An arginine projected from a helix in the middle of this binding site, a positive charge beside a stretch of alanines and other nonpolar residues. The target was a type II toxin-antitoxin system RelE/ParE family toxin from Myxococcota, and the binder was a 116-residue nanobody. All structures and binding effects were computational predictions, with nothing measured experimentally.

Target sequence: MKRARIRLTVDAARQARDAAAWWIENRPAAPSLFREELAALLNLLRTAPEVGAPHAHRRIKGVRRAPLPTSRYLVYYMYDPSAGEVLVLAVWSALRGRPPRLSLK

Starting nanobody: EVQLVESGGGLVQPGRSLTLSCAASGFMIFIMDNGWYRQAPGKQRELVAAIGFIKTNYADSVKGRFTISRDNAKNSIYLQMNSLRPEDTALYYCAAGFNILNPSYWGQGTQVTVSS

Numbering ran sequentially along each chain, without an antibody scheme. The arginine, target Arg35, formed a salt bridge with binder Asp33.

## Trial 1: F27W/I31L

In the binder's CDR1, Phe27 rested on target Ala39, and Ile31 on target Arg35, Leu38 and Ala39. Under F27W/I31L, predicted affinity moved upward, and both substitutions were kept.

Trp27 additionally reached target Ile6, Leu42 and Asn43. Leu31 met target Ala16 and Leu38 and made a backbone hydrogen bond to Arg35, while binder Glu1 gained a salt bridge to target Arg46. Broader nonpolar coverage probably helped, though neither substitution could be credited alone.

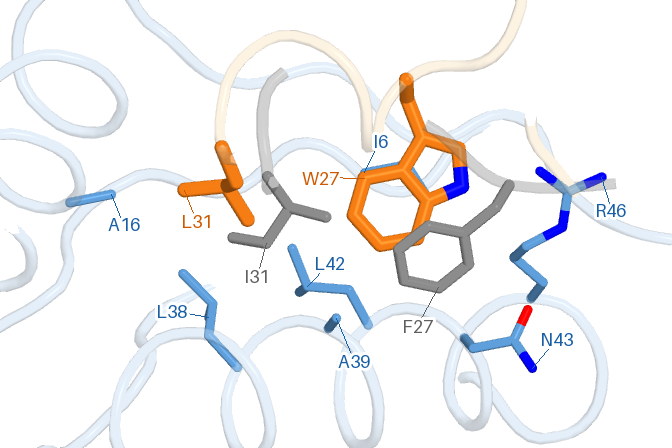
F27W/I31L is shown near target Ile6, Ala16, Leu38 and Leu42, with old side chains gray, new ones orange and target residues blue. These views use one predicted model apiece and draw its polar contacts as dashes; the text follows the consensus of the predictions, so the two can differ.

## Trial 2: M32E/F53D

Binder Met32 only grazed target Arg35, whereas Phe53 in CDR2 lay against target Arg17, Ala20, Ile24 and Arg35. Relative to the best design so far, M32E/F53D sharply lowered predicted affinity.

No reliable complex emerged. Despite the nearby arginines, two carboxylates may have been a poor exchange for nonpolar packing.

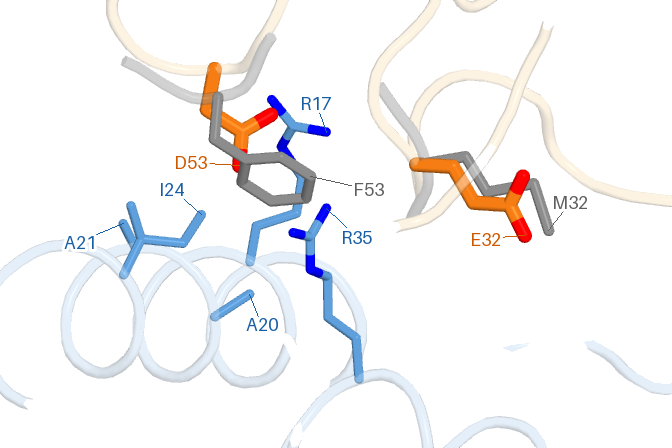
M32E/F53D is overlaid on the earlier pose near target Arg17, Ile24 and Arg35.

## Trial 3: L31N

Binder Leu31 sat against target Ala16 and Leu38. The L31N variant's predicted affinity decreased greatly.

The nanobody could not be placed with confidence. Asparagine is close to leucine in size, so the likely cost was burying a polar amide against nonpolar surface.

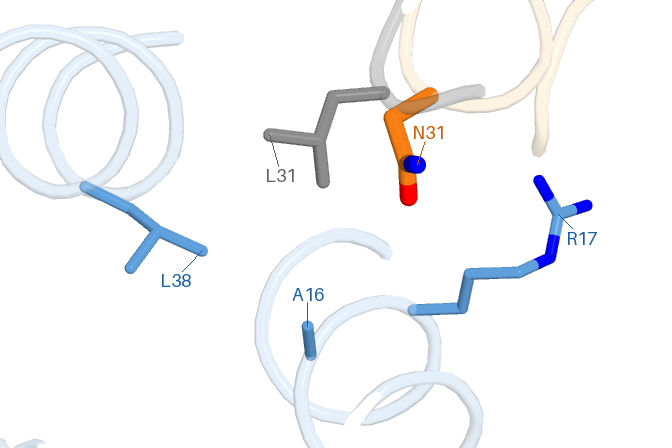
L31N is overlaid on the earlier pose beside target Ala16, Arg17 and Leu38.

## Trial 4: F53Y/F98Y

Binder Phe53 covered the patch around target Ala20, and Phe98 in CDR3 touched target Arg35, Glu36 and Ala39. With F53Y/F98Y on the binder, computed affinity fell far below the best design so far.

Tyr53 added target Ala21, but Tyr98 lost Ala39, and binder Glu1 lost its salt bridge. Either hydroxyl may have been costly to bury without a hydrogen-bond partner.

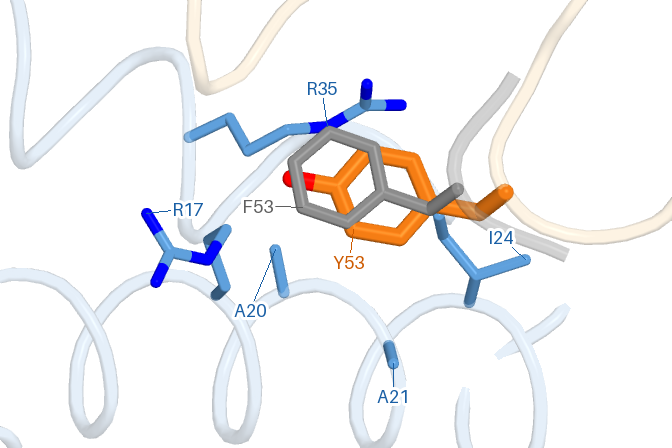
F53Y is shown among target Arg17, Ala20, Ala21, Ile24 and Arg35.

## Trial 5: L31F/F98E

Binder Leu31 touched target Ala16 and Leu38, while Phe98 lay along target Arg35, Glu36 and Ala39. Under L31F/F98E, predicted affinity moved steeply downward.

The binding geometry was unresolved. A ring may have crowded position 31, or the new glutamate may have been repelled by target Glu36.

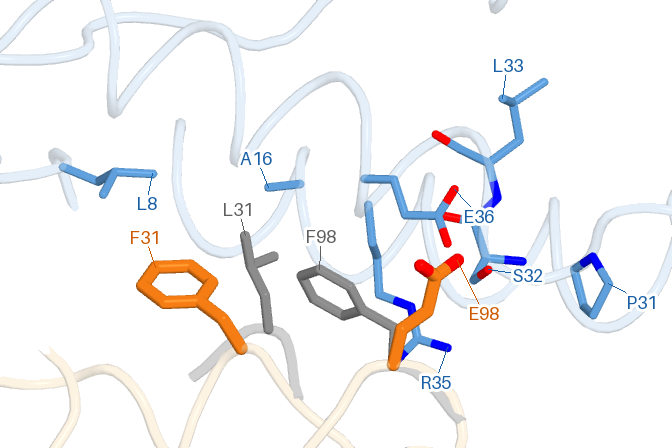
L31F/F98E is overlaid on the earlier pose near target Ala16, Arg35 and Glu36.

## Trial 6: W27F/I54K

Binder Trp27 spanned target Ile6, Ala39, Leu42 and Asn43, and Ile54 in CDR2 met target Ile24 and Glu25. Relative to the best design so far, W27F/I54K lowered expected affinity.

Neither new residue kept a stable hold on the target, and binder Phe30 lost target Leu8. Reduced packing in both loops was a plausible cause.

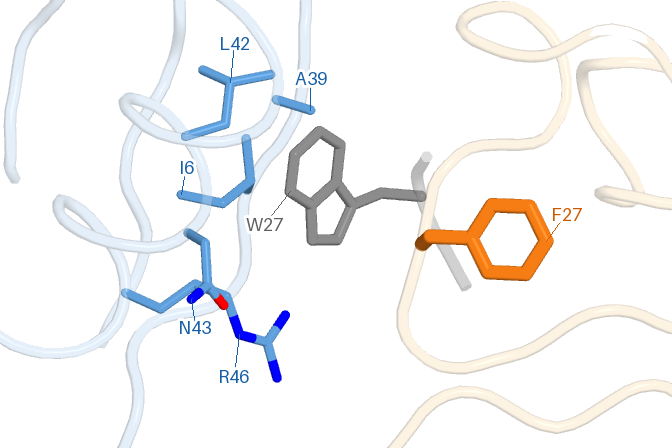
W27F is shown with target Ile6, Ala39, Leu42, Asn43 and Arg46.

## Trial 7: W27M/F53E

Binder Trp27 occupied the patch around target Leu42, and Phe53 the one from target Arg17 to Ile24. The W27M/F53E variant's predicted affinity was roughly maintained, and the pair was not adopted.

Met27 touched only target Ala39, while Glu53 formed a salt bridge with target Arg17. That pairing may have offset the lost packing, perhaps because glutamate reached farther than the aspartate of trial 2.

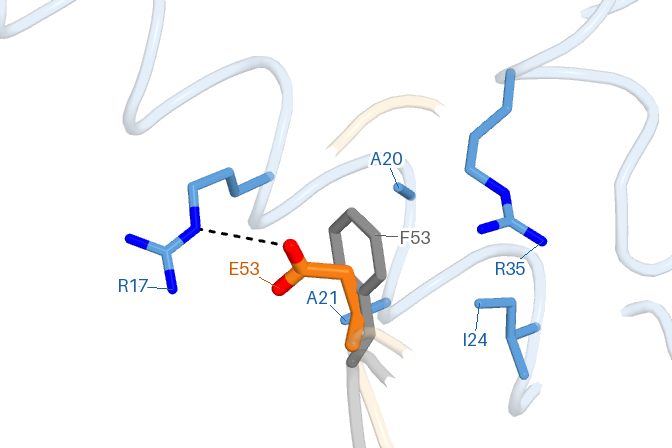
F53E is shown near target Arg17, Ala20, Ile24 and Arg35.

## Trial 8: W27F/N102Q

Binder Trp27 linked target Ile6 with the helix bearing Leu42, whereas Asn102 in CDR3 had no persistent partner. With W27F/N102Q on the binder, modelled affinity decreased from the best design so far.

Neither Phe27 nor Gln102 engaged the target consistently. Together with trial 6, this suggested that the smaller ring fitted poorly in this background.

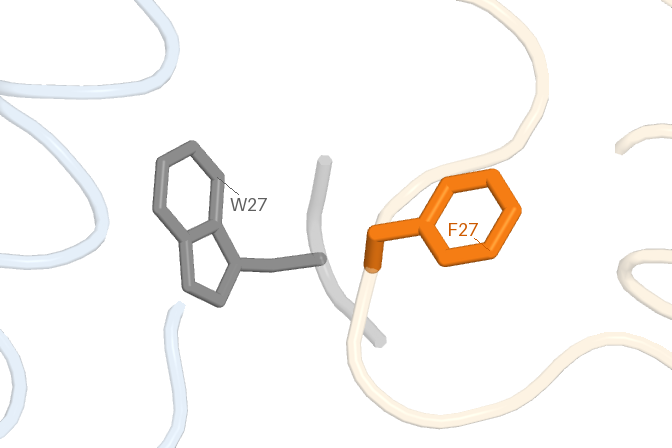
W27F is shown with the old binder laid onto the new pose and no target residue near enough to draw.

## Trial 9: D33E/F53Y/F98L

Binder Asp33 in CDR1 paired with target Arg35, which binder Phe53 and Phe98 also touched. Under D33E/F53Y/F98L, predicted affinity moved far downward.

No dependable pose was found. Changing three of the arginine's neighbours may have disrupted the fit around it, but their effects could not be separated.

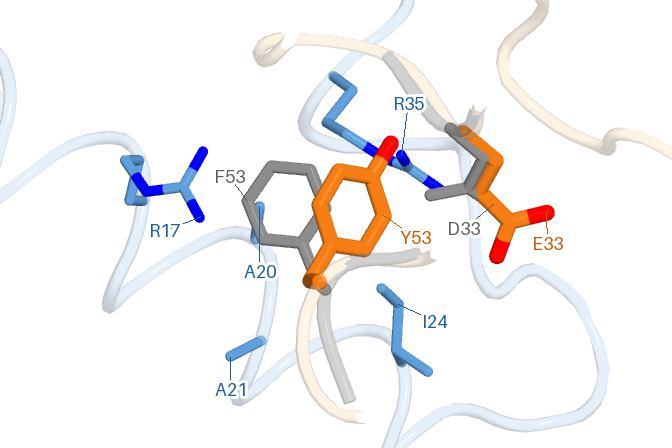
D33E and F53Y are overlaid on the earlier pose near target Arg17, Ala20 and Arg35.

## Trial 10: F30Y

Binder Phe30 in CDR1 nestled among target Leu8, Ala13, Ala16 and Arg17, with a backbone hydrogen bond to the last. Relative to the best design so far, F30Y greatly lowered computed affinity.

The variant's placement was uncertain. Since only a hydroxyl had been added, this spot was probably too tight or too nonpolar to accept it.

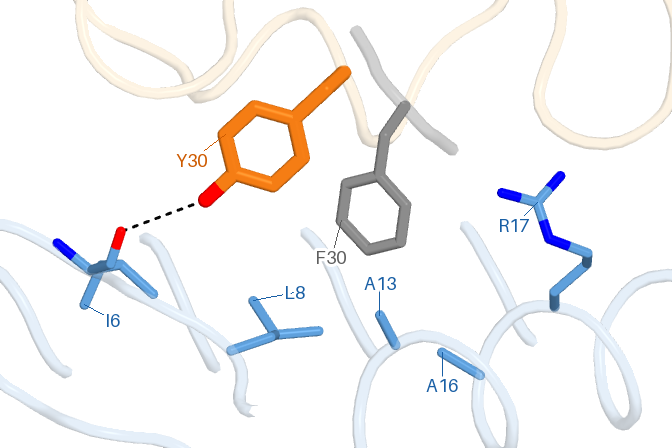
F30Y is shown among target Leu8, Ala13, Ala16 and Arg17.

## Trial 11: I54R

Binder Ile54 leaned on target Ile24 and Glu25. The I54R variant's predicted affinity increased, making it the best design so far.

Arg54 merely brushed target Ala21. Elsewhere, binder Trp27 exchanged target Ala39 for Arg46, and binder Met28 took over from Leu31 against target Leu38. These contacts did not clearly explain the gain.

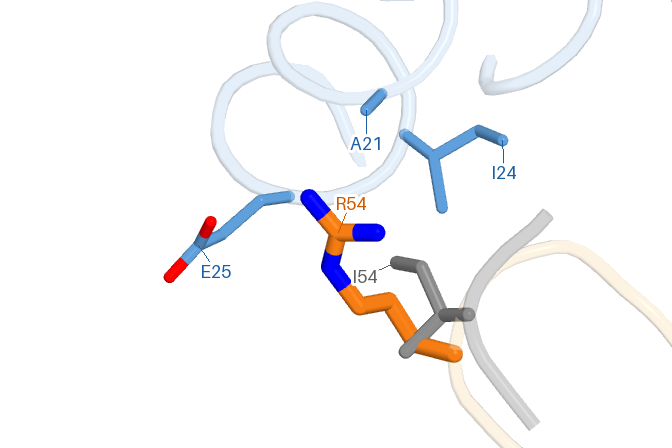
I54R is shown beside target Ala21, Ile24 and Glu25.

## Trial 12: M32Y/F53L

Binder Met32 skimmed target Arg35, and Phe53 now covered target Arg17, Ala20, Ala21, Ile24 and Arg35. With M32Y/F53L on the binder, expected affinity dropped below the best design so far.

Tyr32 made only glancing contact with target Arg35 and Ala39. Leu53 lost target Arg17 and Ala21, and binder Glu1 lost its salt bridge. The tyrosine may have added bulk without making up for these losses.

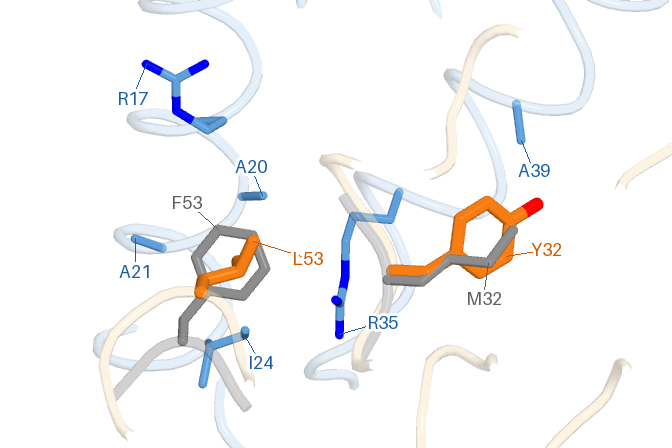
M32Y/F53L is shown near target Arg17, Ala20, Arg35 and Ala39.

## Trial 13: M28I/N34M/F53L

In the binder's CDR1, Met28 touched target Leu38 and Ala39, while Asn34 made no lasting contact. Binder Phe53 still lay over target Ala20 and its neighbours. Under M28I/N34M/F53L, predicted affinity moved upward, and all three were carried forward.

Ile28 retained only target Ala39, Leu53 only target Ala20, and Met34 stayed off the interface. Binder Arg54 settled against target Ala21, but the contacts offered little explanation. Because F53L also appeared in trial 12, its companions probably made the difference, possibly by shaping CDR1.

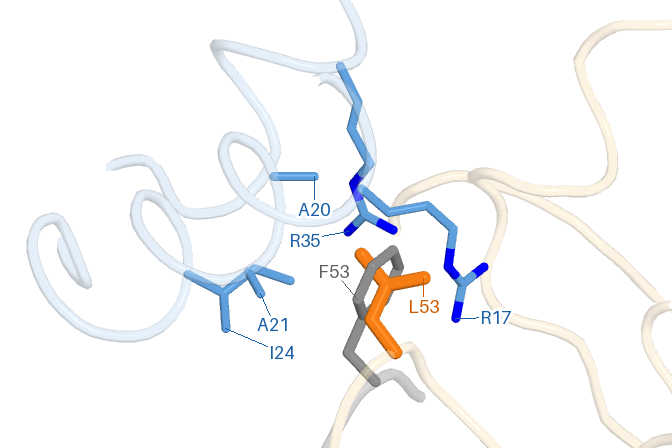
F53L is shown with target Arg17, Ala20, Ala21, Ile24 and Arg35.

## Trial 14: L31Q

Binder Leu31 now contacted target Ala16, Arg17 and Arg35. Relative to the best design so far, L31Q lowered predicted affinity by a wide margin.

Gln31 hydrogen-bonded to the backbone of target Ala16, but binder Phe30 lost target Ala13 and Ala16. The new bond apparently could not repay burying an amide and disturbing the neighbouring ring.

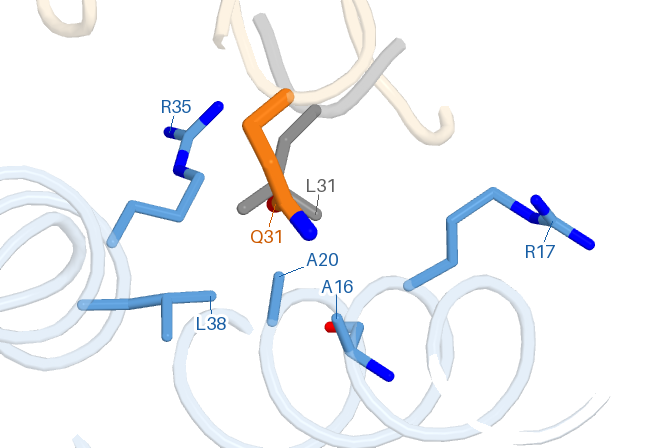
L31Q is shown among target Ala16, Arg17, Arg35 and Leu38.

## Trial 15: W27F/R54L

Binder Trp27 rested on target Ile6, Ala39 and Leu42, and Arg54 on target Ala21. The W27F/R54L variant's modelled affinity increased, and both substitutions were kept.

Phe27 engaged target Ile6, Leu42, Asn43 and Arg46, while Leu54 reached target Ile24 and Glu25. Unlike in trials 6 and 8, the smaller ring found a seat, perhaps because CDR1 had since changed. Either substitution could have supplied the gain.

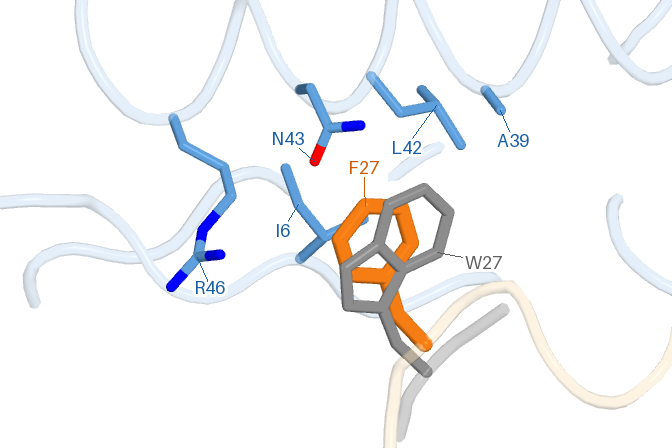
W27F is shown beside target Ile6, Leu42, Asn43 and Arg46.

## Trial 16: F98N

Binder Phe98 lay across target Arg35, Glu36 and Ala39, with a backbone hydrogen bond to Arg35. With F98N on the binder, predicted affinity fell far short of the best design so far.

No credible binding arrangement remained. A small amide probably could not replace the ring's broad contact with the helix.

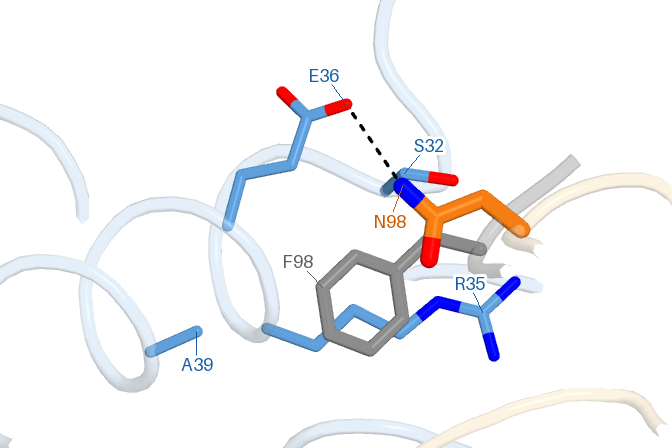
F98N is shown near target Ser32, Arg35, Glu36 and Ala39.

## What the predictions favored

The best design overall came from trial 15. It differed from the start by M28I/I31L/N34M/F53L/I54L and had far higher predicted affinity.

Final nanobody: EVQLVESGGGLVQPGRSLTLSCAASGFIIFLMDMGWYRQAPGKQRELVAAIGLLKTNYADSVKGRFTISRDNAKNSIYLQMNSLRPEDTALYYCAAGFNILNPSYWGQGTQVTVSS

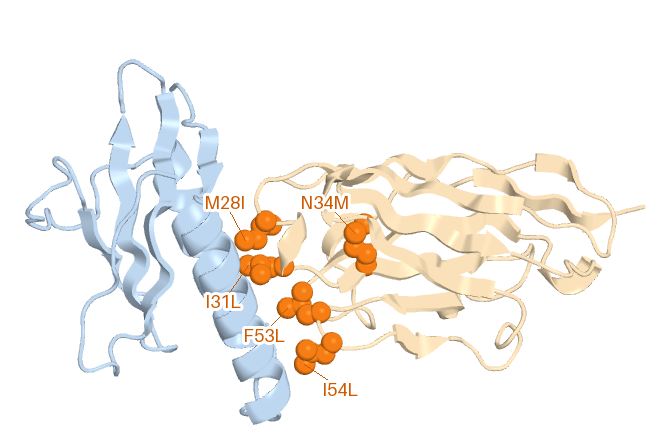
The final complex is shown with the target pale blue, the binder pale orange and side chains that differ from the start as orange spheres.

The predictions favored a nonpolar core on the binder: Phe30 against target Leu8, Ala13 and Ala16, Leu31 between target Ala16 and Arg35, and Phe98 along target Arg35, Glu36 and Ala39. Binder Asp33 supplied the salt bridge to Arg35, although it was never varied alone.

The binder's other contact positions depended more on context. Position 27 favored an aromatic ring near target Ile6 and Leu42, with the preferred size varying by background. Position 53 accepted phenylalanine, leucine or glutamate in suitable combinations, and position 54 accepted arginine or leucine.

The clearest things to avoid were a hydroxyl on binder Phe30 and polar amides at positions 31 and 98. Tyrosine at position 53 and replacements of Met32 also accompanied lower predicted affinity, but were only tried alongside other substitutions.